Mutating a minibinder against a bacterial histidine kinase

The target was a bacterial histidine kinase, possibly just one domain of it.

Target sequence: MNRHSLRYFFATLFFISLSFQPDFSFAFRNLGAPVKEGISWGSYVGPGKTGRTDTIYVVLGRYKESVSLLAVHPDTGEIRQFDGPLPNEMGSWGFAVDQENRIYLGSYYHAHLLRFDPRTGMWEDLGRPAGESESFICALTTAPDGKIWGGTFPSAKLFSYDPKTGETKNLVALSIGDLE

Starting minibinder: MKNSEKPIYSEVDPTARDGRPPRAFIRNGDDVLTIGPAENEITLAQLRRSADSLAAYLNELKAQ

In silico complex, binder last:
Amino acid sequence: MNRHSLRYFFATLFFISLSFQPDFSFAFRNLGAPVKEGISWGSYVGPGKTGRTDTIYVVLGRYKESVSLLAVHPDTGEIRQFDGPLPNEMGSWGFAVDQENRIYLGSYYHAHLLRFDPRTGMWEDLGRPAGESESFICALTTAPDGKIWGGTFPSAKLFSYDPKTGETKNLVALSIGDLE
Amino acid sequence: MKNSEKPIYSEVDPTARDGRPPRAFIRNGDDVLTIGPAENEITLAQLRRSADSLAAYLNELKAQ
Repeated sequence: MNRHSLRYFFATLFFISLSFQPDFSFAFRNLGAPVKEGISWGSYVGPGKTGRTDTIYVVLGRYKESVSLLAVHPDTGEIRQFDGPLPNEMGSWGFAVDQENRIYLGSYYHAHLLRFDPRTGMWEDLGRPAGESESFICALTTAPDGKIWGGTFPSAKLFSYDPKTGETKNLVALSIGDLE
Repeated sequence: MKNSEKPIYSEVDPTARDGRPPRAFIRNGDDVLTIGPAENEITLAQLRRSADSLAAYLNELKAQ
């Protein structure tokens, strides 16, 4: 990884994390730890079954398992666990919401873009938006136009996904000189 | 007690002193998961209930 790709990678990761947690005490988890130790990649607040932003989601990474999304219902404390559709794709740090209140996660090992619909409890595998060179999607955000943007590792690629059309665009990170 | 045997627990920080929304922390040894509705409709009571339930749920998963 060259210096320019690494800087874009960290900048993308930092931007997503900073948007929702002004006190950034979020600790990195030991990847691949046994599932019975309760590993977590992060927490987010997002839309529940009704579309209101009132549900606490916890993304669990479990070694050699699918990602697990825990939905905590704040009125009752009830927890539902939703396991992702791919048996060897753990969760990662990305979390984004589209205009139809569907939740997007990146996966680790093969960088799949996953979509979860809180209304149905169903997942969709949207494929590998940055191609077969990428190990995980480390950042996700929703642009004002409704497109989902993400950054990847190890090549620090930038991609967009259009929820309305299903179209994916794969971009290379720009060098610092190009951004003057 | 080994770190892997310590229970997962929750803490709530109301942070009302400086006007910030309340946050919860789920602690598992040296690892900390922060939960906080910066701009959403979750009350302090809902946050506390959710954090307690989450810590209990994670302890059950850890024991499996």

All structures and binding outcomes here came from computational prediction, and none was measured.

The first candidate, Arg23Ile/Glu41Leu/Leu58Ala, was predicted to weaken affinity greatly relative to the starting design, the initial baseline. The model could not place it reliably. Binder Arg23 had lacked a steady contact and Glu41 only grazed target Thr53, but Leu58 had rested against target Leu60, so shortening it may have removed useful hydrophobic packing.

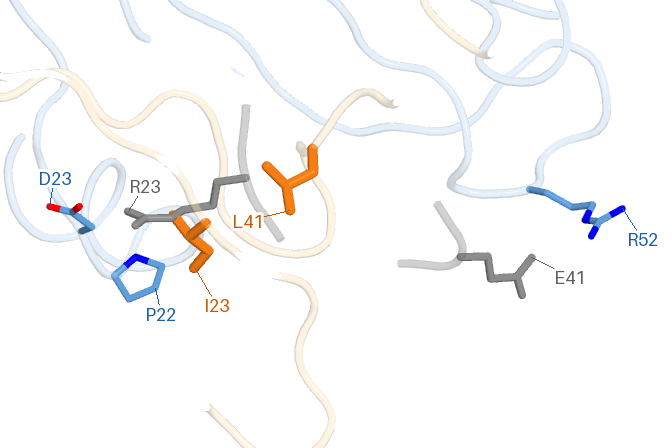
Arg23Ile/Glu41Leu overlaid on the baseline pose near target Pro22, Asp23 and Arg52, with old side chains gray, new ones orange and target residues blue. Each close-up shows one of several predicted models, with close polar atoms joined by dashes; the text follows the consensus of the predictions, so the two can differ.

Arg49Pro/Leu61Phe strongly destabilized the modelled complex, leaving no dependable pose. Binder Arg49 had hydrogen-bonded to the backbone of target Pro74 and Asp75 and lain along Asp75 through Gly77. Proline cannot donate those bonds and tends to disrupt helices, making it a likelier cause than the change at the lightly engaged Leu61.

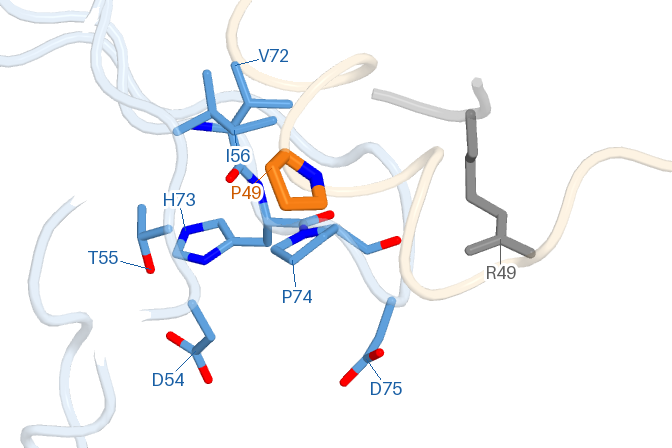
Arg49Pro overlaid on the baseline pose near target Val72, Pro74 and Asp75.

The Arg20Lys/Gln46Trp/Ser53Gln variant was expected to bind far less strongly, and its placement was uncertain. Binder Gln46 had hydrogen-bonded to target Asp75, and Ser53 to the backbone of target Gly77. Larger side chains may have crowded that loop, whereas binder Arg20 had no regular contact to lose.

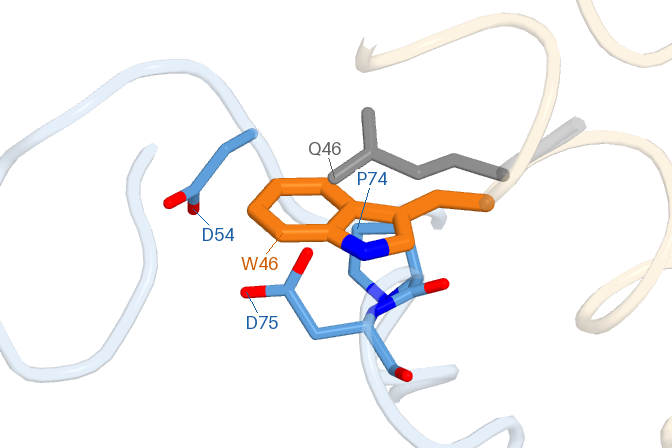
Gln46Trp overlaid on the baseline pose beside target Asp54, Pro74 and Asp75.

Following Pro37Arg/Asn40Gly, predicted binding improved, and this became the baseline. Neither new residue touched the target consistently, but the binder repositioned, bringing its Ser53 against target Ile79 and its Leu54 against target Val72. Removing a strand proline and adding a flexible loop glycine may have helped the helix settle.

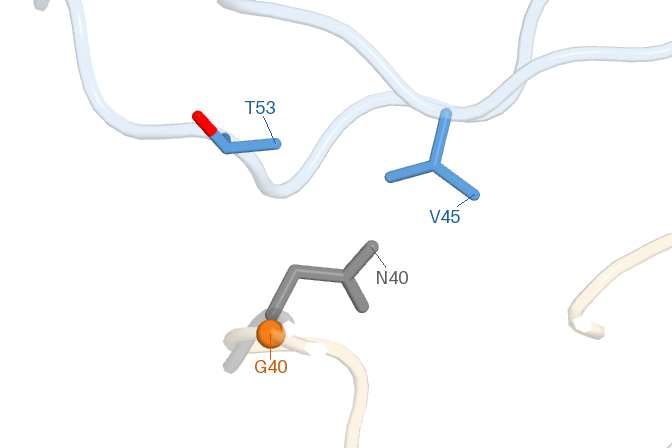
Asn40Gly with target Val45 and Thr53.

Glu41Asp/Leu54Asp/Tyr57Phe sharply lowered predicted affinity, and no convincing arrangement emerged. Binder Leu54 had sat among target Val58, Val72 and Ile79, where burying a charged aspartate would be costly. Phenylalanine at binder position 57 also lacked the hydroxyl that had bonded to target Gln81.

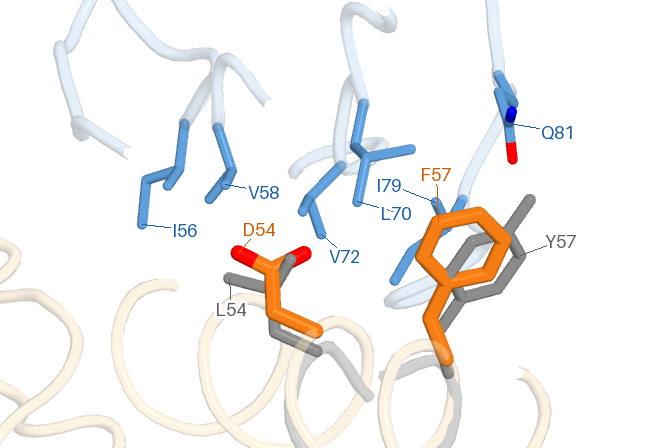
Leu54Asp/Tyr57Phe overlaid on the baseline pose near target Val58, Val72, Ile79 and Gln81.

Thr15Ile/Gly36Leu/Ser53Ala greatly stabilized the computed complex, and all three mutations were carried forward. Binder Ala53 stayed against target Gly77 without serine's hydrogen bond, Leu36 brushed target Ser43, Ile56 and Val58, and Ile15 made no steady contact. In the adjusted pose, binder Ile42 gained packing with target Pro74 while binder Leu33 lost its contacts. Alanine suits helices and leucine adds nonpolar surface, but their contributions could not be separated.

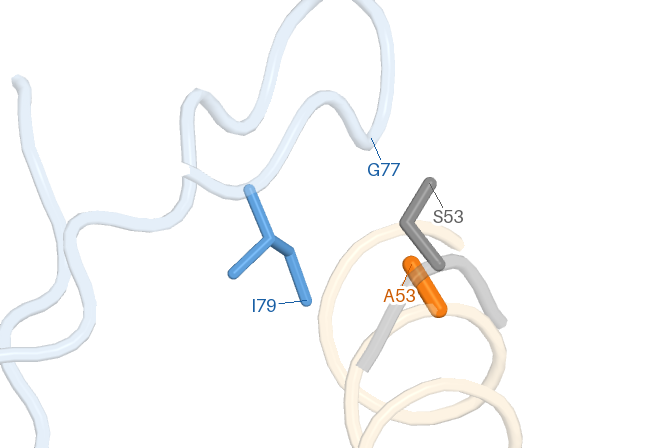
Ser53Ala beside target Gly77 and Ile79.

The Leu54Phe/Leu58His variant was predicted to bind much less strongly. Binder Phe54 added target Leu70 and Val72 to its neighbors, and His58 met target Glu37. However, the binder moved, and its Gln46 and Arg49 both lost hydrogen bonds to target Asp75. The bulkier ring may have pushed the helix away from that loop.

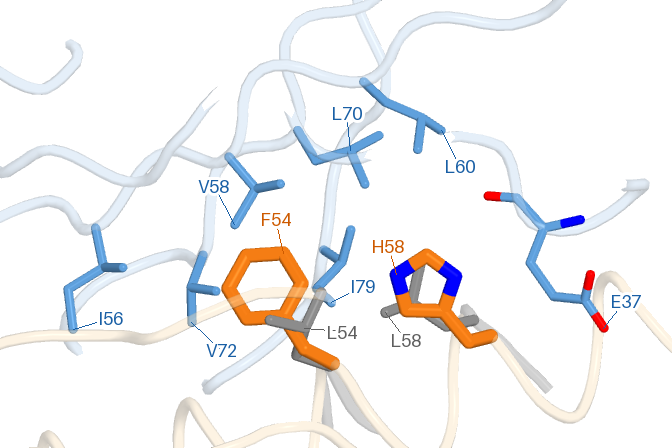
Leu54Phe/Leu58His with target Glu37, Val58, Leu70, Val72 and Ile79.

With Arg49Leu/Tyr57Trp, the target was expected to be bound far worse than by the baseline, and the model found no reliable fit. Leucine could not reproduce binder Arg49's hydrogen bonds to the target backbone. Tryptophan may also have been too large for binder Tyr57's place against target Leu70 and Ile79.

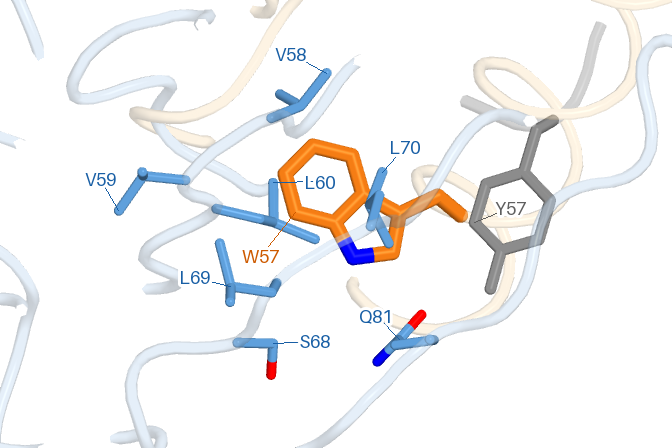
Tyr57Trp overlaid on the baseline pose near target Leu60, Leu70 and Gln81.

Asp31Glu/Leu36Lys/Ile42Val weakened predicted affinity considerably. Binder Ile42 had spanned target Val45, Ile56 and Pro74, but the shorter valine reached only Pro74. Binder Lys36 and Glu31 made only glancing contacts. The pose changed, and new packing by binder Ile26 and Leu33 apparently did not compensate.

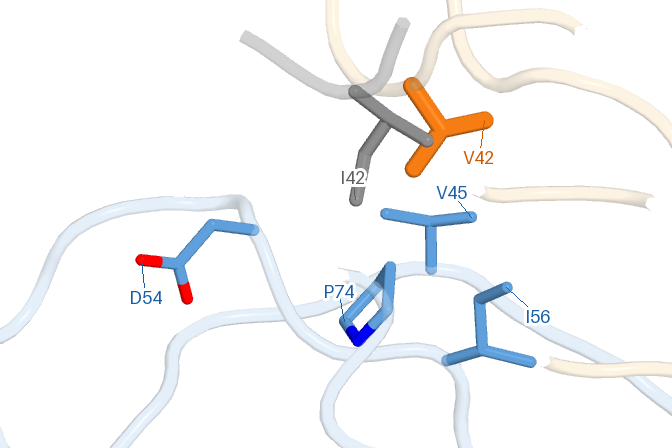
Ile42Val with target Val45, Ile56 and Pro74.

Ile35Tyr/Tyr57Phe destabilized the modelled complex. Binder Tyr35 gained packing with target Trp41 and Gly42 and a backbone hydrogen bond to target Ser43. Binder Phe57 kept target Leu70 and Ile79 but lost the bond to Gln81, and binder Leu61 left target Arg62. That suggested a role for the Tyr57 hydroxyl, without isolating it.

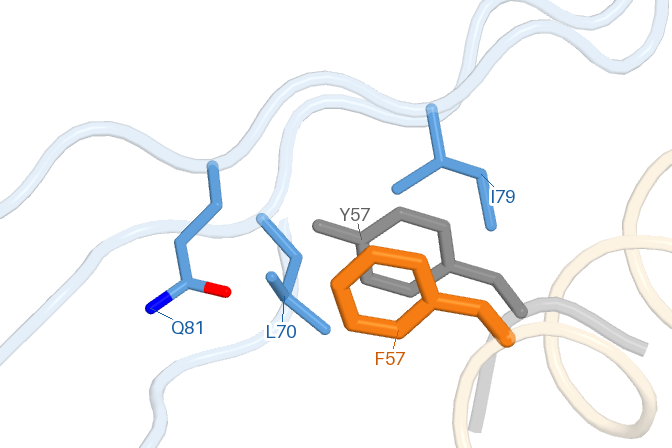
Tyr57Phe with target Leu70, Ile79 and Gln81.

The Thr34Gln/Leu58Lys/Leu61Thr variant was expected to bind far more weakly and could not be positioned with confidence. Binder Thr34 had hydrogen-bonded to target Ser43, which the longer glutamine may not have managed. Both leucines also became polar, including binder Leu61, which had leaned on target Arg62.

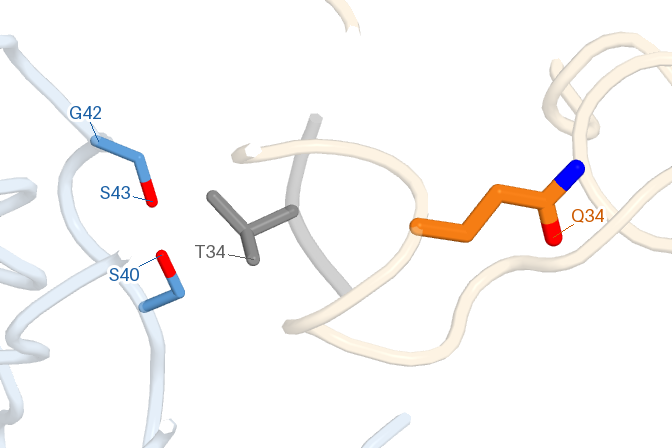
Thr34Gln overlaid on the baseline pose near target Ser40, Gly42 and Ser43.

After Asn28Gln/Glu41Gly/Leu54Ile, the target was predicted to be bound better, and this candidate became the baseline. Binder Ile54 kept target Val58 and exchanged Ile79 for Val72, while binder Gln28 stayed clear. The salt bridge from binder Glu41 to target Arg52 disappeared, as did binder Arg49's bond to the target Asp75 backbone. Neither was evidently essential, but the contacts did not explain the gain.

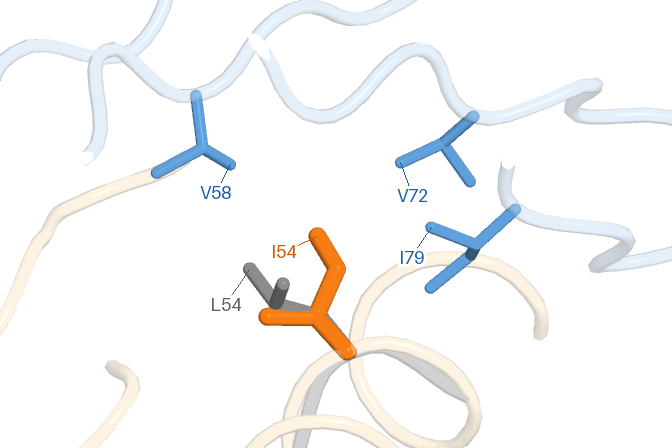
Leu54Ile with target Val58, Val72 and Ile79, the old binder overlaid on the new pose.

Ile35Tyr/Leu36Ile/Ile42Leu reduced predicted affinity. Binder Tyr35 met target Phe26 and binder Ile36 settled against target Ile56, but Leu42 did not reach target Val45. Binder Leu33 and Thr34 also lost their hydrogen bonds to the backbone of target Trp41, which may have outweighed the new contacts.

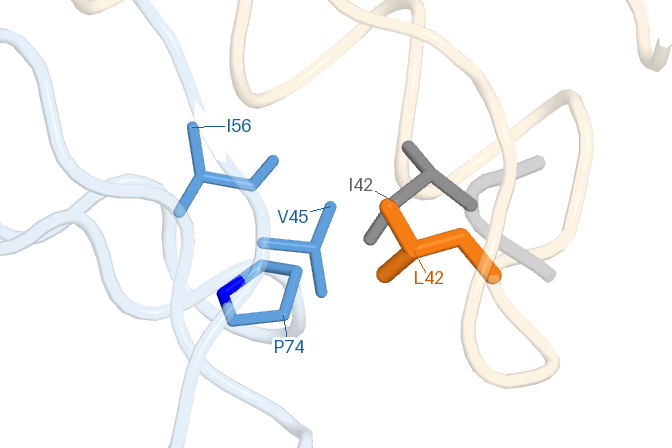
Ile42Leu with target Val45, Ile56 and Pro74.

Arg37Leu/Ser50Thr/Leu61Ser severely destabilized the computed complex. Binder Thr50 pressed more closely against target Ile56 and Val72, Leu37 had no steady partner, and Ser61 lost target Arg62. The binder moved and its strand lost hydrogen bonds and packing with target Trp41, so threonine's extra methyl group may have displaced it.

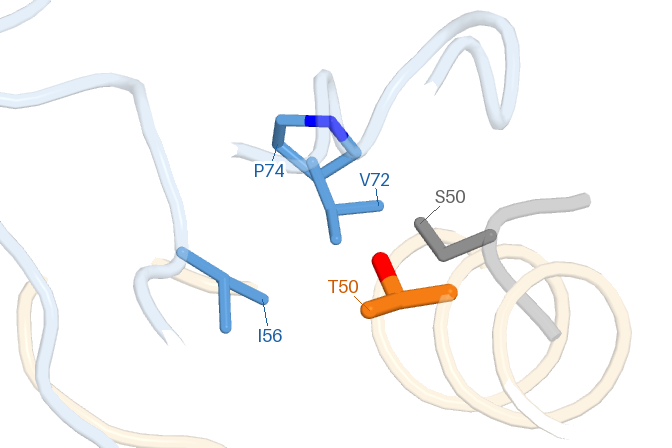
Ser50Thr with target Ile56, Val72 and Pro74.

The Ile42Phe/Ile54Tyr variant was predicted to bind much less strongly. Both rings found partners, with binder Phe42 adding target Asp54 and binder Tyr54 trading target Val72 for Leu70 and Ile79. Yet the strand's hydrogen bonds to target Trp41 again vanished. Aromatic bulk may have kept the helix and strand from fitting simultaneously.

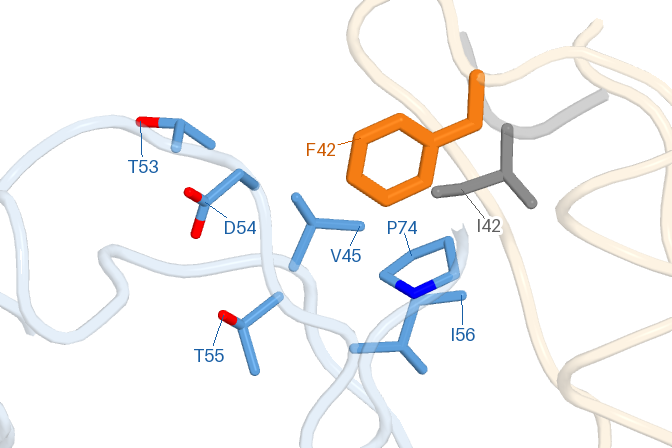
Ile42Phe with target Val45, Asp54, Ile56 and Pro74.

Following Leu33His/Ile35Asn/Leu58Met, modelled binding was far worse than the baseline's. Binder Leu33, Thr34 and Leu58 had all rested against target Trp41, and all three lost it as the binder repositioned. His33 bonded to target Ser40 instead, Asn35 merely skimmed target Ser43, and binder Thr34 lost its bond to that serine. Dismantling the packing around the tryptophan was a plausible cause.

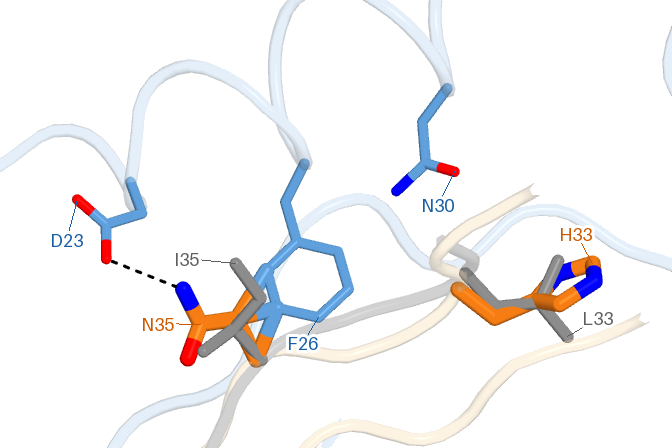
Leu33His/Ile35Asn near target Asp23, Phe26 and Asn30, the old binder overlaid on the new pose.

Ala16Pro/Ile35Val left predicted affinity about the same, and the baseline was kept. Binder position 16 remained away from the target, and Val35 grazed target Ser43 as isoleucine had, consistent with their similar branched shapes. A new salt bridge from binder Arg37 to target Asp23 brought no clear benefit.

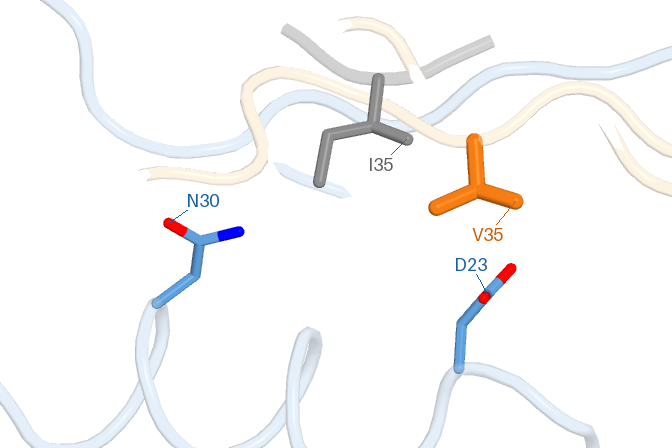
Ile35Val with target Asp23 and Asn30.

Arg23Lys/Arg49Tyr/Ala53Pro greatly destabilized the predicted complex. Binder Tyr49 lay against target Asp75 and Thr76 but lost arginine's bond to the Pro74 backbone. Binder Pro53 lost target Ile79 and may have distorted the helix, while Lys23 stayed out of contact. Binder Leu33's backbone bond to target Trp41 also disappeared.

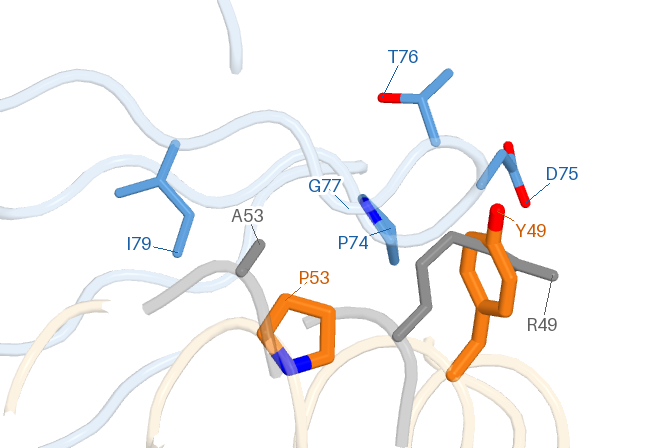
Arg49Tyr/Ala53Pro with target Pro74, Asp75, Thr76, Gly77 and Ile79.

The best design overall carried Thr15Ile/Asn28Gln/Gly36Leu/Pro37Arg/Asn40Gly/Glu41Gly/Ser53Ala/Leu54Ile. It was predicted to bind far better than the starting design, with a confidently modelled interface.

Final sequence: MKNSEKPIYSEVDPIARDGRPPRAFIRQGDDVLTILRAEGGITLAQLRRSADAIAAYLNELKAQ

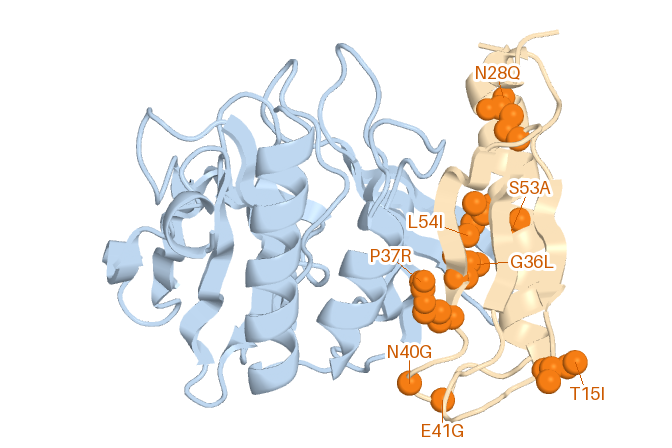
The whole final complex, with the target pale blue, the binder pale orange and side chains that differ from the start as orange spheres.

The predictions favored medium-sized aliphatic side chains against this target's hydrophobic strands: binder Ile42 against target Val45, Ile56 and Pro74, and binder Ile54 or Leu54 against target Val58 and Val72. Binder Tyr57 supplied both a ring for target Leu70 and Ile79 and a hydroxyl for Gln81. Along the target's Pro74 to Gly77 loop, the preferred binder residues were hydrogen-bond donors, Gln46 and Arg49, followed by a small Ala53.

On the other side, the predictions favored binder Leu33 and Thr34 bonding to the target Trp41 backbone, with Thr34 also reaching target Ser43. Binder Leu58 covered that tryptophan, and Leu61 rested against target Arg62.

Since mutations always came in groups, these preferences were inferences. The modelled results argued against helix prolines, aromatics at binder positions 42 and 54, charge at 54, and replacing Arg49 or Tyr57. Extra contacts generally did not pay when they cost the hold on target Trp41 or the Pro74 loop.